The target is a bacterial GIY-YIG domain-containing protein, or possibly one domain of it: MDTWNVYMVRCSDSSLYTGIAMDVARRVGEHNTNDVLAARYTRARRPVTLVYQEKYDTRSEASIREYEIKQMGRKEKLMLLDAHLALK

The starting binder is a nanobody (VHH): QVQLVESGGGLVQTGGSLRLSCAASGRTSLVASMGWFRQAPGKEREFVSSIKRIGGRTFYANSVKGRFTISRDNAKNTVYLQMNSLKAEDTAVYYCAAALYWTDNYGLPEAYNYWGQGTQVTVSS

The predicted pose of the binder on its target:
Amino acid sequence: MDTWNVYMVRCSDSSLYTGIAMDVARRVGEHNTNDVLAARYTRARRPVTLVYQEKYDTRSEASIREYEIKQMGRKEKLMLLDAHLALK
Amino acid sequence: QVQLVESGGGLVQTGGSLRLSCAASGRTSLVASMGWFRQAPGKEREFVSSIKRIGGRTFYANSVKGRFTISRDNAKNTVYLQMNSLKAEDTAVYYCAAALYWTDNYGLPEAYNYWGQGTQVTVSS
Repeated sequence: MDTWNVYMVRCSDSSLYTGIAMDVARRVGEHNTNDVLAARYTRARRPVTLVYQEKYDTRSEASIREYEIKQMGRKEKLMLLDAHLALK
Repeated sequence: QVQLVESGGGLVQTGGSLRLSCAASGRTSLVASMGWFRQAPGKEREFVSSIKRIGGRTFYANSVKGRFTISRDNAKNTVYLQMNSLKAEDTAVYYCAAALYWTDNYGLPEAYNYWGQGTQVTVSS
């Protein structure tokens, strides 16, 4: 089944980076090890660790959520992380 | 950070209809989904219906499928539960709930971070 995810990684400077991917584990690996495929932001702040993952039915839905999360302040992002952790 | 206010409860005869409303305020962009639970005296709180904010996908308990419809007015941050063909066993306090994080376990009260105070629905013959 094709599922799209919104994810956040914590970077080495403790900042949070938001992205979307179908295979989050593979994408996080690319951020850490692939100098061509990693985002410039994460490449400069390695290592990054997955801290949030949220499943969506389509890329478009995941993109809407990604945009919303990117507009949040750090306090709001941490609230999402806490809610995610409480359900693991 | 998110407040939920239910309205629309009341007394109705078997076979009748009611529409419940849940207005969300505060930081509503944090919310991934909203839903309805109900609790009858002496019973555990049970899932009724939910709706994802993005995409609008809906879910229903088997006991209410075909009779209840959940919908959302995104402009008003309000979720509705249209309840038709009401039965005595639908008598309960109905609670609105909001989840910050979507999960396939949407039927569990533990998946929800904010709750309303509840509105009474009483179905009599």

Numbering is sequential along each chain and follows no antibody scheme. The site combines a target strand, Tyr52 to Tyr56, with helical surface between Glu61 and Leu87. The binder's CDR1 lays Leu30 against target Met72, Glu76, Met79 and Leu80. CDR2 sets Ile54 between strand and helix, with salt bridges nearby, while CDR3 brings Leu100 and Tyr101 to the region around target Ala83. All structures and binding effects here are computed, and none has been measured experimentally.

## Candidate 1: Ser29Tyr

Binder Ser29, in CDR1, hydrogen-bonds through its backbone to target Arg65. With tyrosine here, the modelled interaction is essentially unchanged, and the starting design remains the running best. The backbone bond survives, and the new side chain rests on target Glu76 and hydrogen-bonds to it. That bond may do little more than replace one to water.

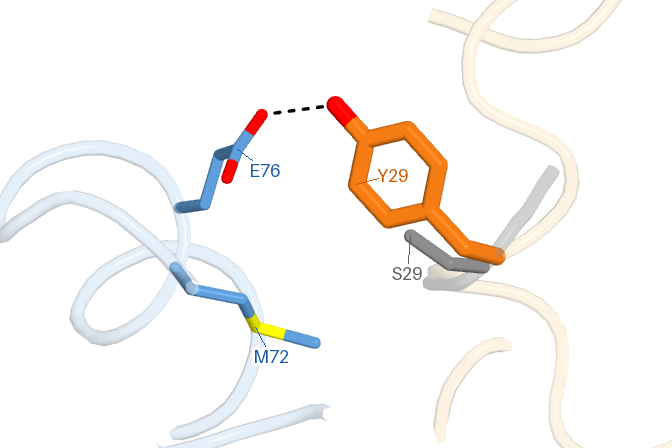
Ser29Tyr is shown near target Met72 and Glu76, with the old side chain gray, the new one orange and target residues blue. In every panel, a dashed line is a polar contact in that particular model; the description keeps to bonds found in a majority of the models.

## Candidate 2: Leu30Trp

Tryptophan replaces binder Leu30, which lies on target Met72, Glu76, Met79 and Leu80 and bonds through its backbone to Arg65. The modelled interaction stays about level, so leucine is retained. Tryptophan keeps all those partners except Leu80. In the binder, Lys52 and Trp102 gain contacts with the target strand while Ser29 loses its backbone bond, so gains and losses plausibly cancel.

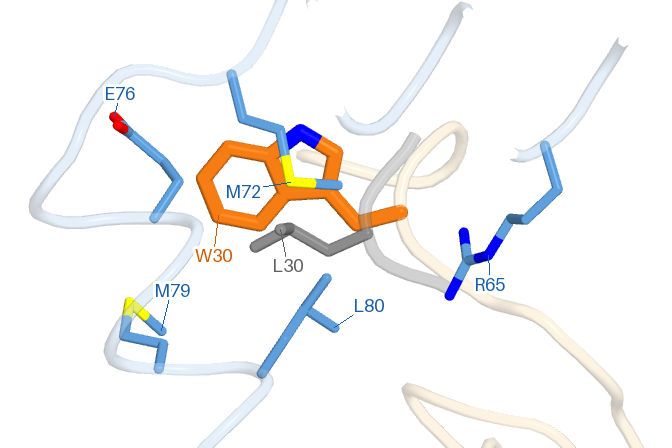
Leu30Trp is shown among target Arg65, Met72, Glu76, Met79 and Leu80.

## Candidate 3: Lys52Tyr

In CDR2, binder Lys52 only grazes target Lys55 and Tyr56. Substituting tyrosine makes the modelled interaction much weaker, and the candidate is dropped. The ring finds no lasting partner, and binder Leu30 and Tyr101 lose their hydrogen bonds to target Arg65 and Gln53. A rigid ring may fit poorly where flexible lysine could adjust, disturbing the neighbouring loops.

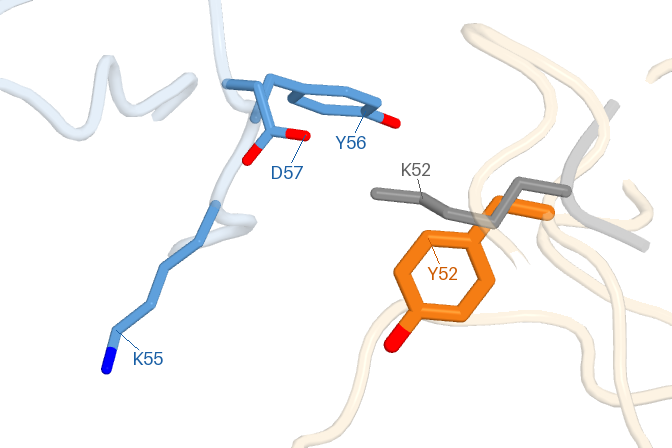
Lys52Tyr is shown beside target Lys55, Tyr56 and Asp57.

## Candidate 4: Ser29Val, Leu30Asp, Thr103Val

Binder Ser29 and Leu30 both bond to target Arg65, with Leu30 also covering the methionine patch, while Thr103 in CDR3 brushes target Leu87. Changing them to valine, aspartate and valine weakens the modelled interaction, and none is kept.

Val29 preserves its backbone bond, but Asp30 touches only target Leu80, and Val103 makes no stable contact. Binder Arg27 also loses its salt bridge to target Glu76. A carboxylate probably sits badly on a greasy patch bordered by glutamate, though its effect is not isolated.

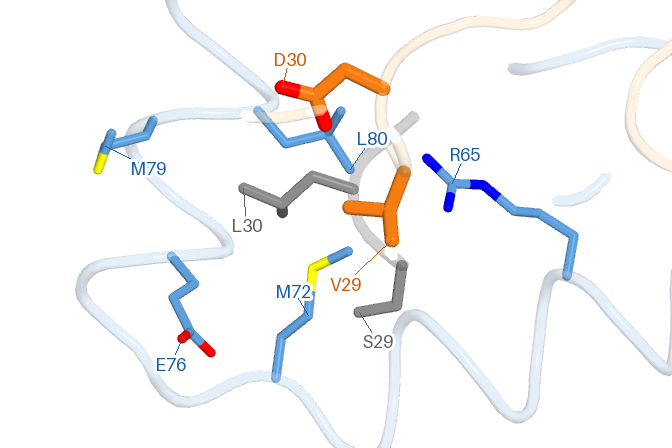
Leu30Asp and Ser29Val are shown with target Arg65, Met72, Glu76, Met79 and Leu80.

## Candidate 5: Thr103Ser

Binder Thr103, in marginal contact with target Leu87, now becomes serine. The modelled interaction gets stronger, making this the running best. Serine touches Leu87 just as lightly, so the contacts do not explain the gain. Removing the branching methyl group might let CDR3 settle more comfortably.

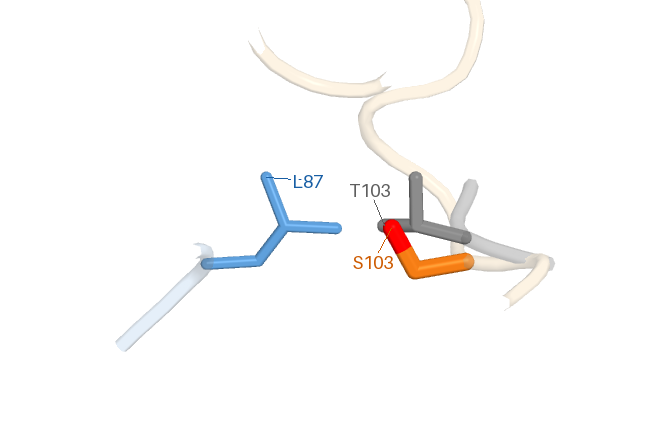
Thr103Ser is shown next to target Leu87.

## Candidate 6: Leu30Gln, Ile54Glu, Tyr114Met

Glutamine replaces binder Leu30 on the methionine patch, and glutamate replaces Ile54, which nestles among target Tyr56, Glu61, Ile64 and Arg65. Binder Tyr114, just reaching target Met79, becomes methionine. The modelled interaction weakens sharply, and the running best stands.

The binder can no longer be placed reliably, so new contacts cannot be assigned. Making two hydrophobic contacts polar, with a new negative charge near target Glu61, is a likely cause.

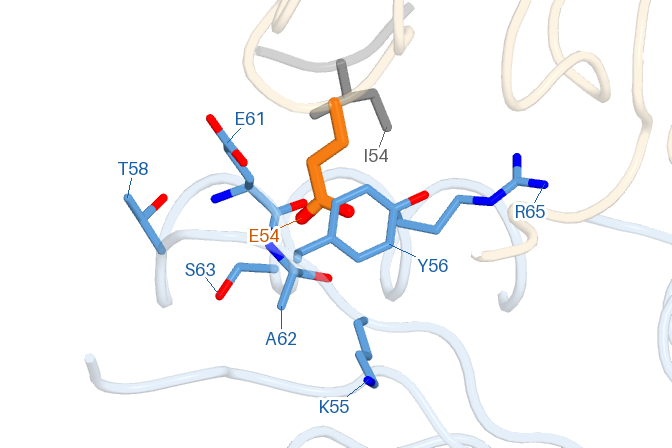
Ile54Glu is shown with the variant laid onto the earlier design's pose, near target residues including Tyr56, Glu61 and Arg65.

## Candidate 7: Lys52Arg, Tyr101Ala, Asn113Asp

Binder Tyr101 spans target Tyr52, Glu54, Ala83, His84 and Leu87 and hydrogen-bonds to the Gln53 backbone. It becomes alanine, while binder Lys52, skimming the strand, becomes arginine, and Asn113, skimming target Ala83, becomes aspartate. The result is a weaker modelled interaction, and all three are discarded.

Arg52 gains packing against target Tyr56 and salt bridges to Asp57 and Glu61, but Ala101 reaches only target Tyr52. Binder Asp113 stays peripheral. Losing the ring probably outweighs the new charge pairs.

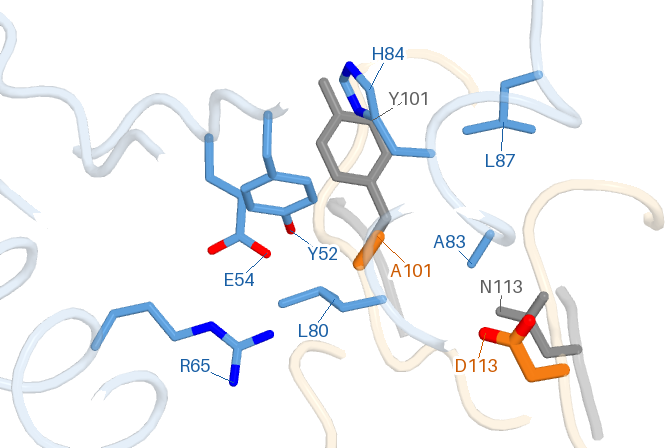
Tyr101Ala and Asn113Asp are shown with target residues including Tyr52, Glu54, Ala83, His84 and Leu87.

## Candidate 8: Leu30Phe, Tyr101Trp, Asp104Ser

Two binder side chains grow: Leu30, on the methionine patch, becomes phenylalanine, and Tyr101, bridging strand and helix, becomes tryptophan. Binder Asp104, lightly touching target Lys55, becomes serine. Together they leave the modelled interaction far weaker and are not carried forward.

Trp101 keeps most of tyrosine's contacts but misses target Ala83. Phe30 loses target Arg65 and Met79, binder Leu100 also leaves Met79, and Ser104 has no stable partner. Extra bulk may lift the loops off the helix, but no single substitution can be blamed.

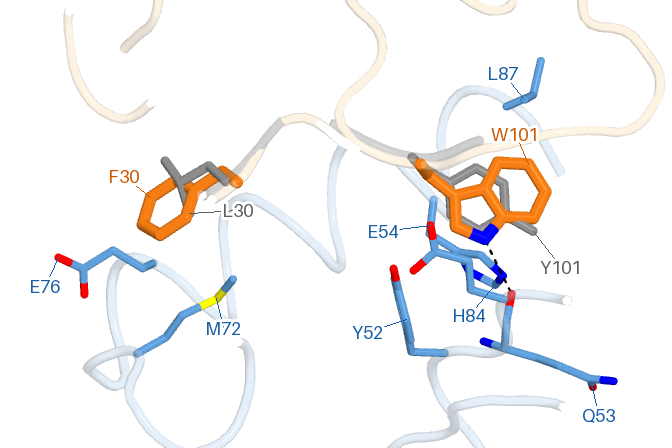
Tyr101Trp and Leu30Phe are shown with target residues including Tyr52, Met72, Glu76, His84 and Leu87.

## Candidate 9: Ser29Pro

Proline replaces binder Ser29, whose contact is the backbone bond to target Arg65. There is no appreciable change in the modelled interaction, so serine stays. Pro29 keeps the bond, presumably through its carbonyl, although binder Leu30 and Leu100 lose theirs to the same arginine. A contact made by the main chain would explain why both proline and tyrosine are tolerated.

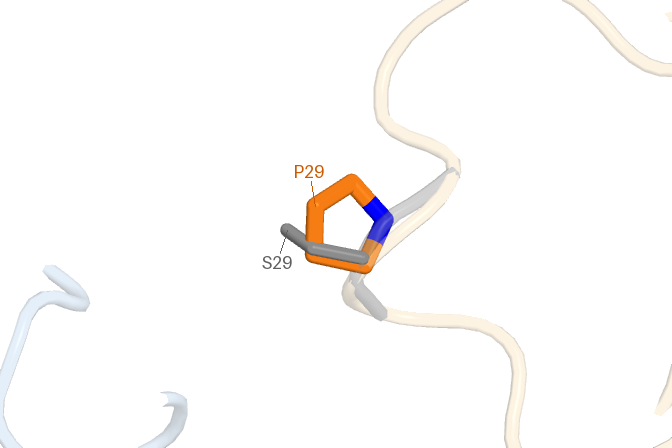
Ser29Pro is shown with no target residue close enough to be drawn.

## Candidate 10: Leu100Ile

In the running best, binder Leu100 rests on target Met79 and Ala83 and bonds through its backbone to Arg65. Isoleucine strengthens the modelled interaction and is carried forward alongside Ser103.

Ile100 keeps those contacts and adds target Leu80. Binder Lys52 now lies against target Tyr56 and bonds to the Lys55 backbone, and binder Asn105 bonds to the backbone of target Leu87. Moving the branch nearer the main chain seems to improve the fit to the helix and help seat the surrounding loops.

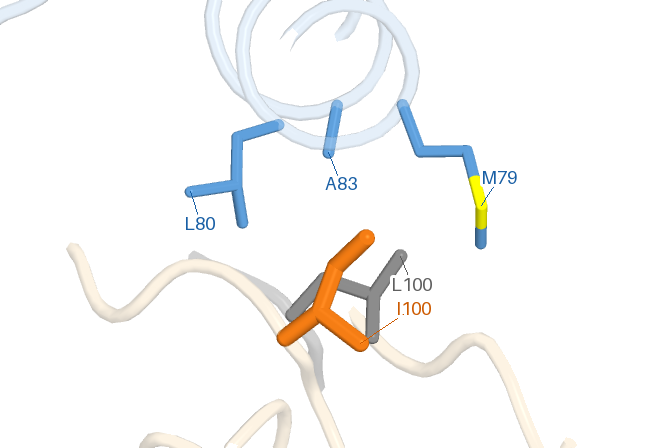
Leu100Ile is shown against target Met79, Leu80 and Ala83.

## Candidate 11: Tyr101Ala

This time alanine is the only substitution, removing the binder ring that reaches from target Tyr52, Gln53 and Glu54 to Ala83, His84 and Leu87. The modelled interaction gets weaker, and tyrosine stays. Ala101 retains only target Tyr52. New contacts from binder Trp102 to target Glu54 and binder Asp104 to target Lys55 do not compensate, supporting the idea that the missing ring also hurt candidate 7.

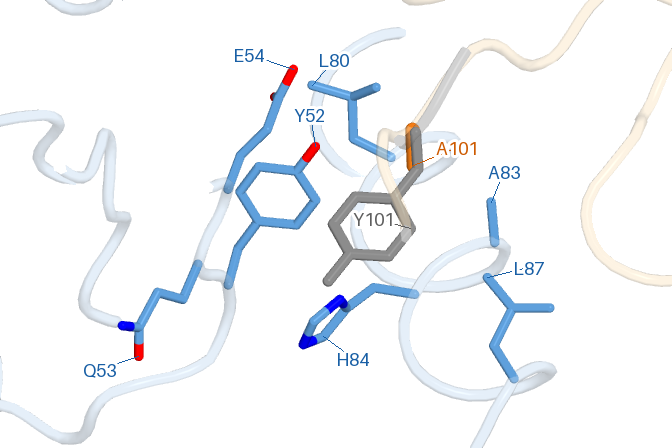
Tyr101Ala is shown with target residues including Tyr52, Gln53, Glu54, Ala83, His84 and Leu87.

## Candidate 12: Ser103Arg

Binder Ser103, at the edge of target Leu87, becomes a long, charged arginine. A much weaker modelled interaction follows, so serine is kept. Arg103 does lie against target Leu87 and Lys88, but binder Ile100 loses target Arg65 and Met79. Accommodating a large residue at the rim may pull CDR3 away from more valuable contacts, consistent with serine outperforming threonine.

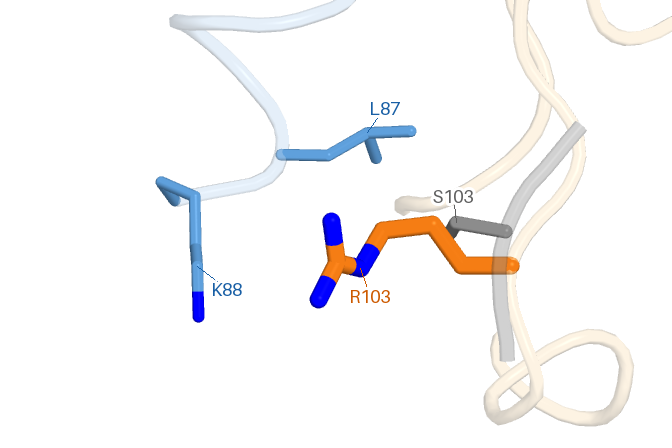
Ser103Arg is shown beside target Leu87 and Lys88.

## Candidate 13: Ile100Gln

Glutamine replaces binder Ile100, which covers target Met79, Leu80 and Ala83 and bonds to Arg65. This greatly weakens the modelled interaction and is rejected. Gln100 holds only target Ala83, and binder Lys52 trades its bond to the strand backbone for a salt bridge with target Asp57. The polar amide is probably a poor match for a nonpolar surface that suits leucine and isoleucine.

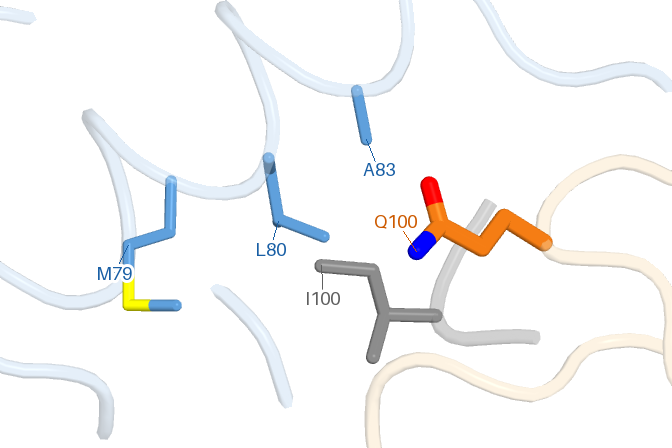
Ile100Gln is shown against target Met79, Leu80 and Ala83.

## Candidate 14: Ala32Val

Binder Ala32, in CDR1, makes glancing contact with target Glu54, Tyr56 and Arg65. With valine, the modelled interaction becomes much weaker, so alanine remains. Valine engages those residues no more closely. Binder Tyr101 gains a bond to target His84, but it and Trp102 lose contacts with target Glu54, and binder Asn105 loses its bond. The added methyl groups may crowd CDR3.

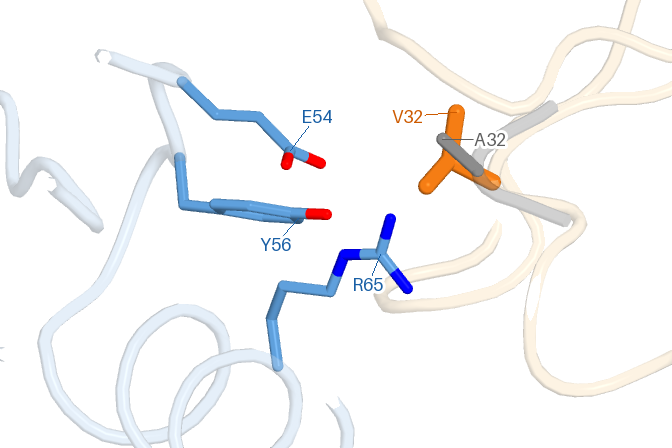
Ala32Val is shown near target Glu54, Tyr56 and Arg65.

## Candidate 15: Ala32Phe

The same binder alanine, just within reach of target Glu54, Tyr56 and Arg65, becomes phenylalanine. Again the modelled interaction is far weaker than that of the running best, which stands. The ring meets target Tyr56, but binder Leu30 loses target Met72 and Glu76, and binder Lys52 loses its bond to the strand. Taken with valine, this suggests there is little room here.

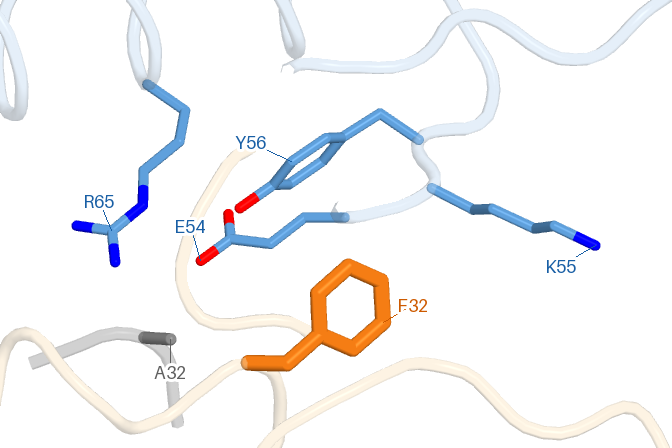
Ala32Phe is shown near target Glu54, Lys55, Tyr56 and Arg65.

## Candidate 16: Gly55Ala

Alanine adds a methyl group to binder Gly55, a CDR2 residue that brushes target Glu61. The modelled interaction weakens, and glycine is retained. The local contact remains faint, but binder Ile54 loses target Ile64, and binder Lys52 loses target Lys55 and Tyr56. Glycine may permit a backbone turn that positions both neighbours.

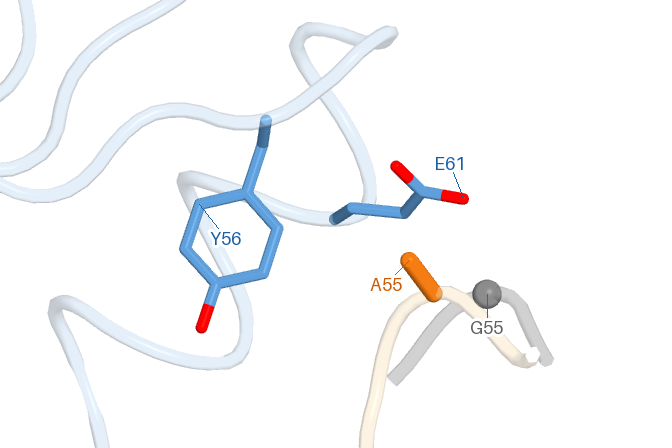
Gly55Ala is shown with target Tyr56 and Glu61.

## Candidate 17: Ser29Pro, Val31Gln, Pro109Glu

Binder Ser29, bonded to target Arg65, becomes proline, and Val31, which grazes that arginine, becomes glutamine. Pro109 in CDR3, with no stable target contact, becomes glutamate. The modelled interaction gets stronger, and all three enter the running best.

Pro29 keeps the backbone bond and rests on target Glu68, while neither Gln31 nor Glu109 engages the target consistently. Binder Asp104 gains a salt bridge to target Lys55, although binder Leu30 loses target Met72 and Glu76, and binder Asn105 loses its bond. Proline alone made little difference in an earlier background, so the gain may reflect altered loop shapes, but it cannot be assigned to one substitution.

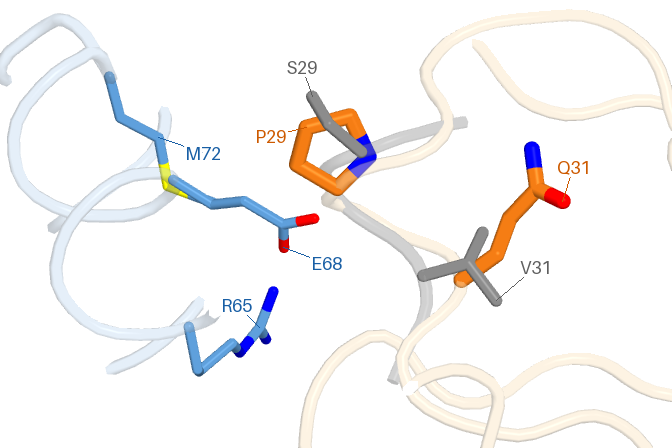
Ser29Pro and Val31Gln are shown with target Arg65, Glu68 and Met72.

## The final design

Candidate 17 is the overall best, carrying Ser29Pro, Val31Gln, Leu100Ile, Thr103Ser and Pro109Glu. Its modelled interaction is much stronger than the starting design's, and its interface is predicted with confidence.

Its sequence is: QVQLVESGGGLVQTGGSLRLSCAASGRTPLQASMGWFRQAPGKEREFVSSIKRIGGRTFYANSVKGRFTISRDNAKNTVYLQMNSLKAEDTAVYYCAAAIYWSDNYGLEEAYNYWGQGTQVTVSS

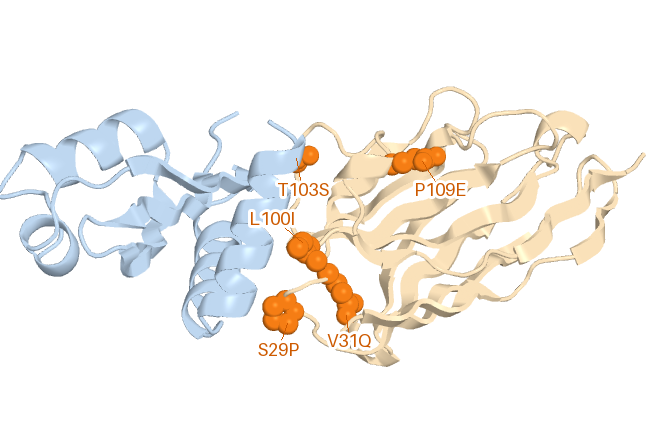
The final complex is shown with the target pale blue, the binder pale orange and the side chains that differ from the start as orange spheres.

## What this target wants

The predictions favor two anchors in the binder's CDR3: a branched hydrophobe at 100, preferably isoleucine, against target Met79 and Ala83, and tyrosine at 101 bridging strand and helix. In CDR2 they favor keeping flexible Lys52 along the strand and hydrophobic Ile54 near target Tyr56 and Ile64, although position 54 is never varied alone. Around these, binder Arg27, Arg53, Arg57 and Asp104 pair with target Glu76, Glu68, Asp57 and Lys55, respectively. The binder backbone bonds to target Arg65 from positions 29 and 100, and to target Glu54 from 102.

The models also prefer small residues at binder Ala32, Gly55 and Ser103, even though these scarcely touch the target, whereas position 29 accepts varied side chains. They argue against enlarging those small residues, putting tyrosine at 52, making 100 polar or removing the ring at 101. Extra contacts at the rim appear to be a poor trade when they unseat the anchors.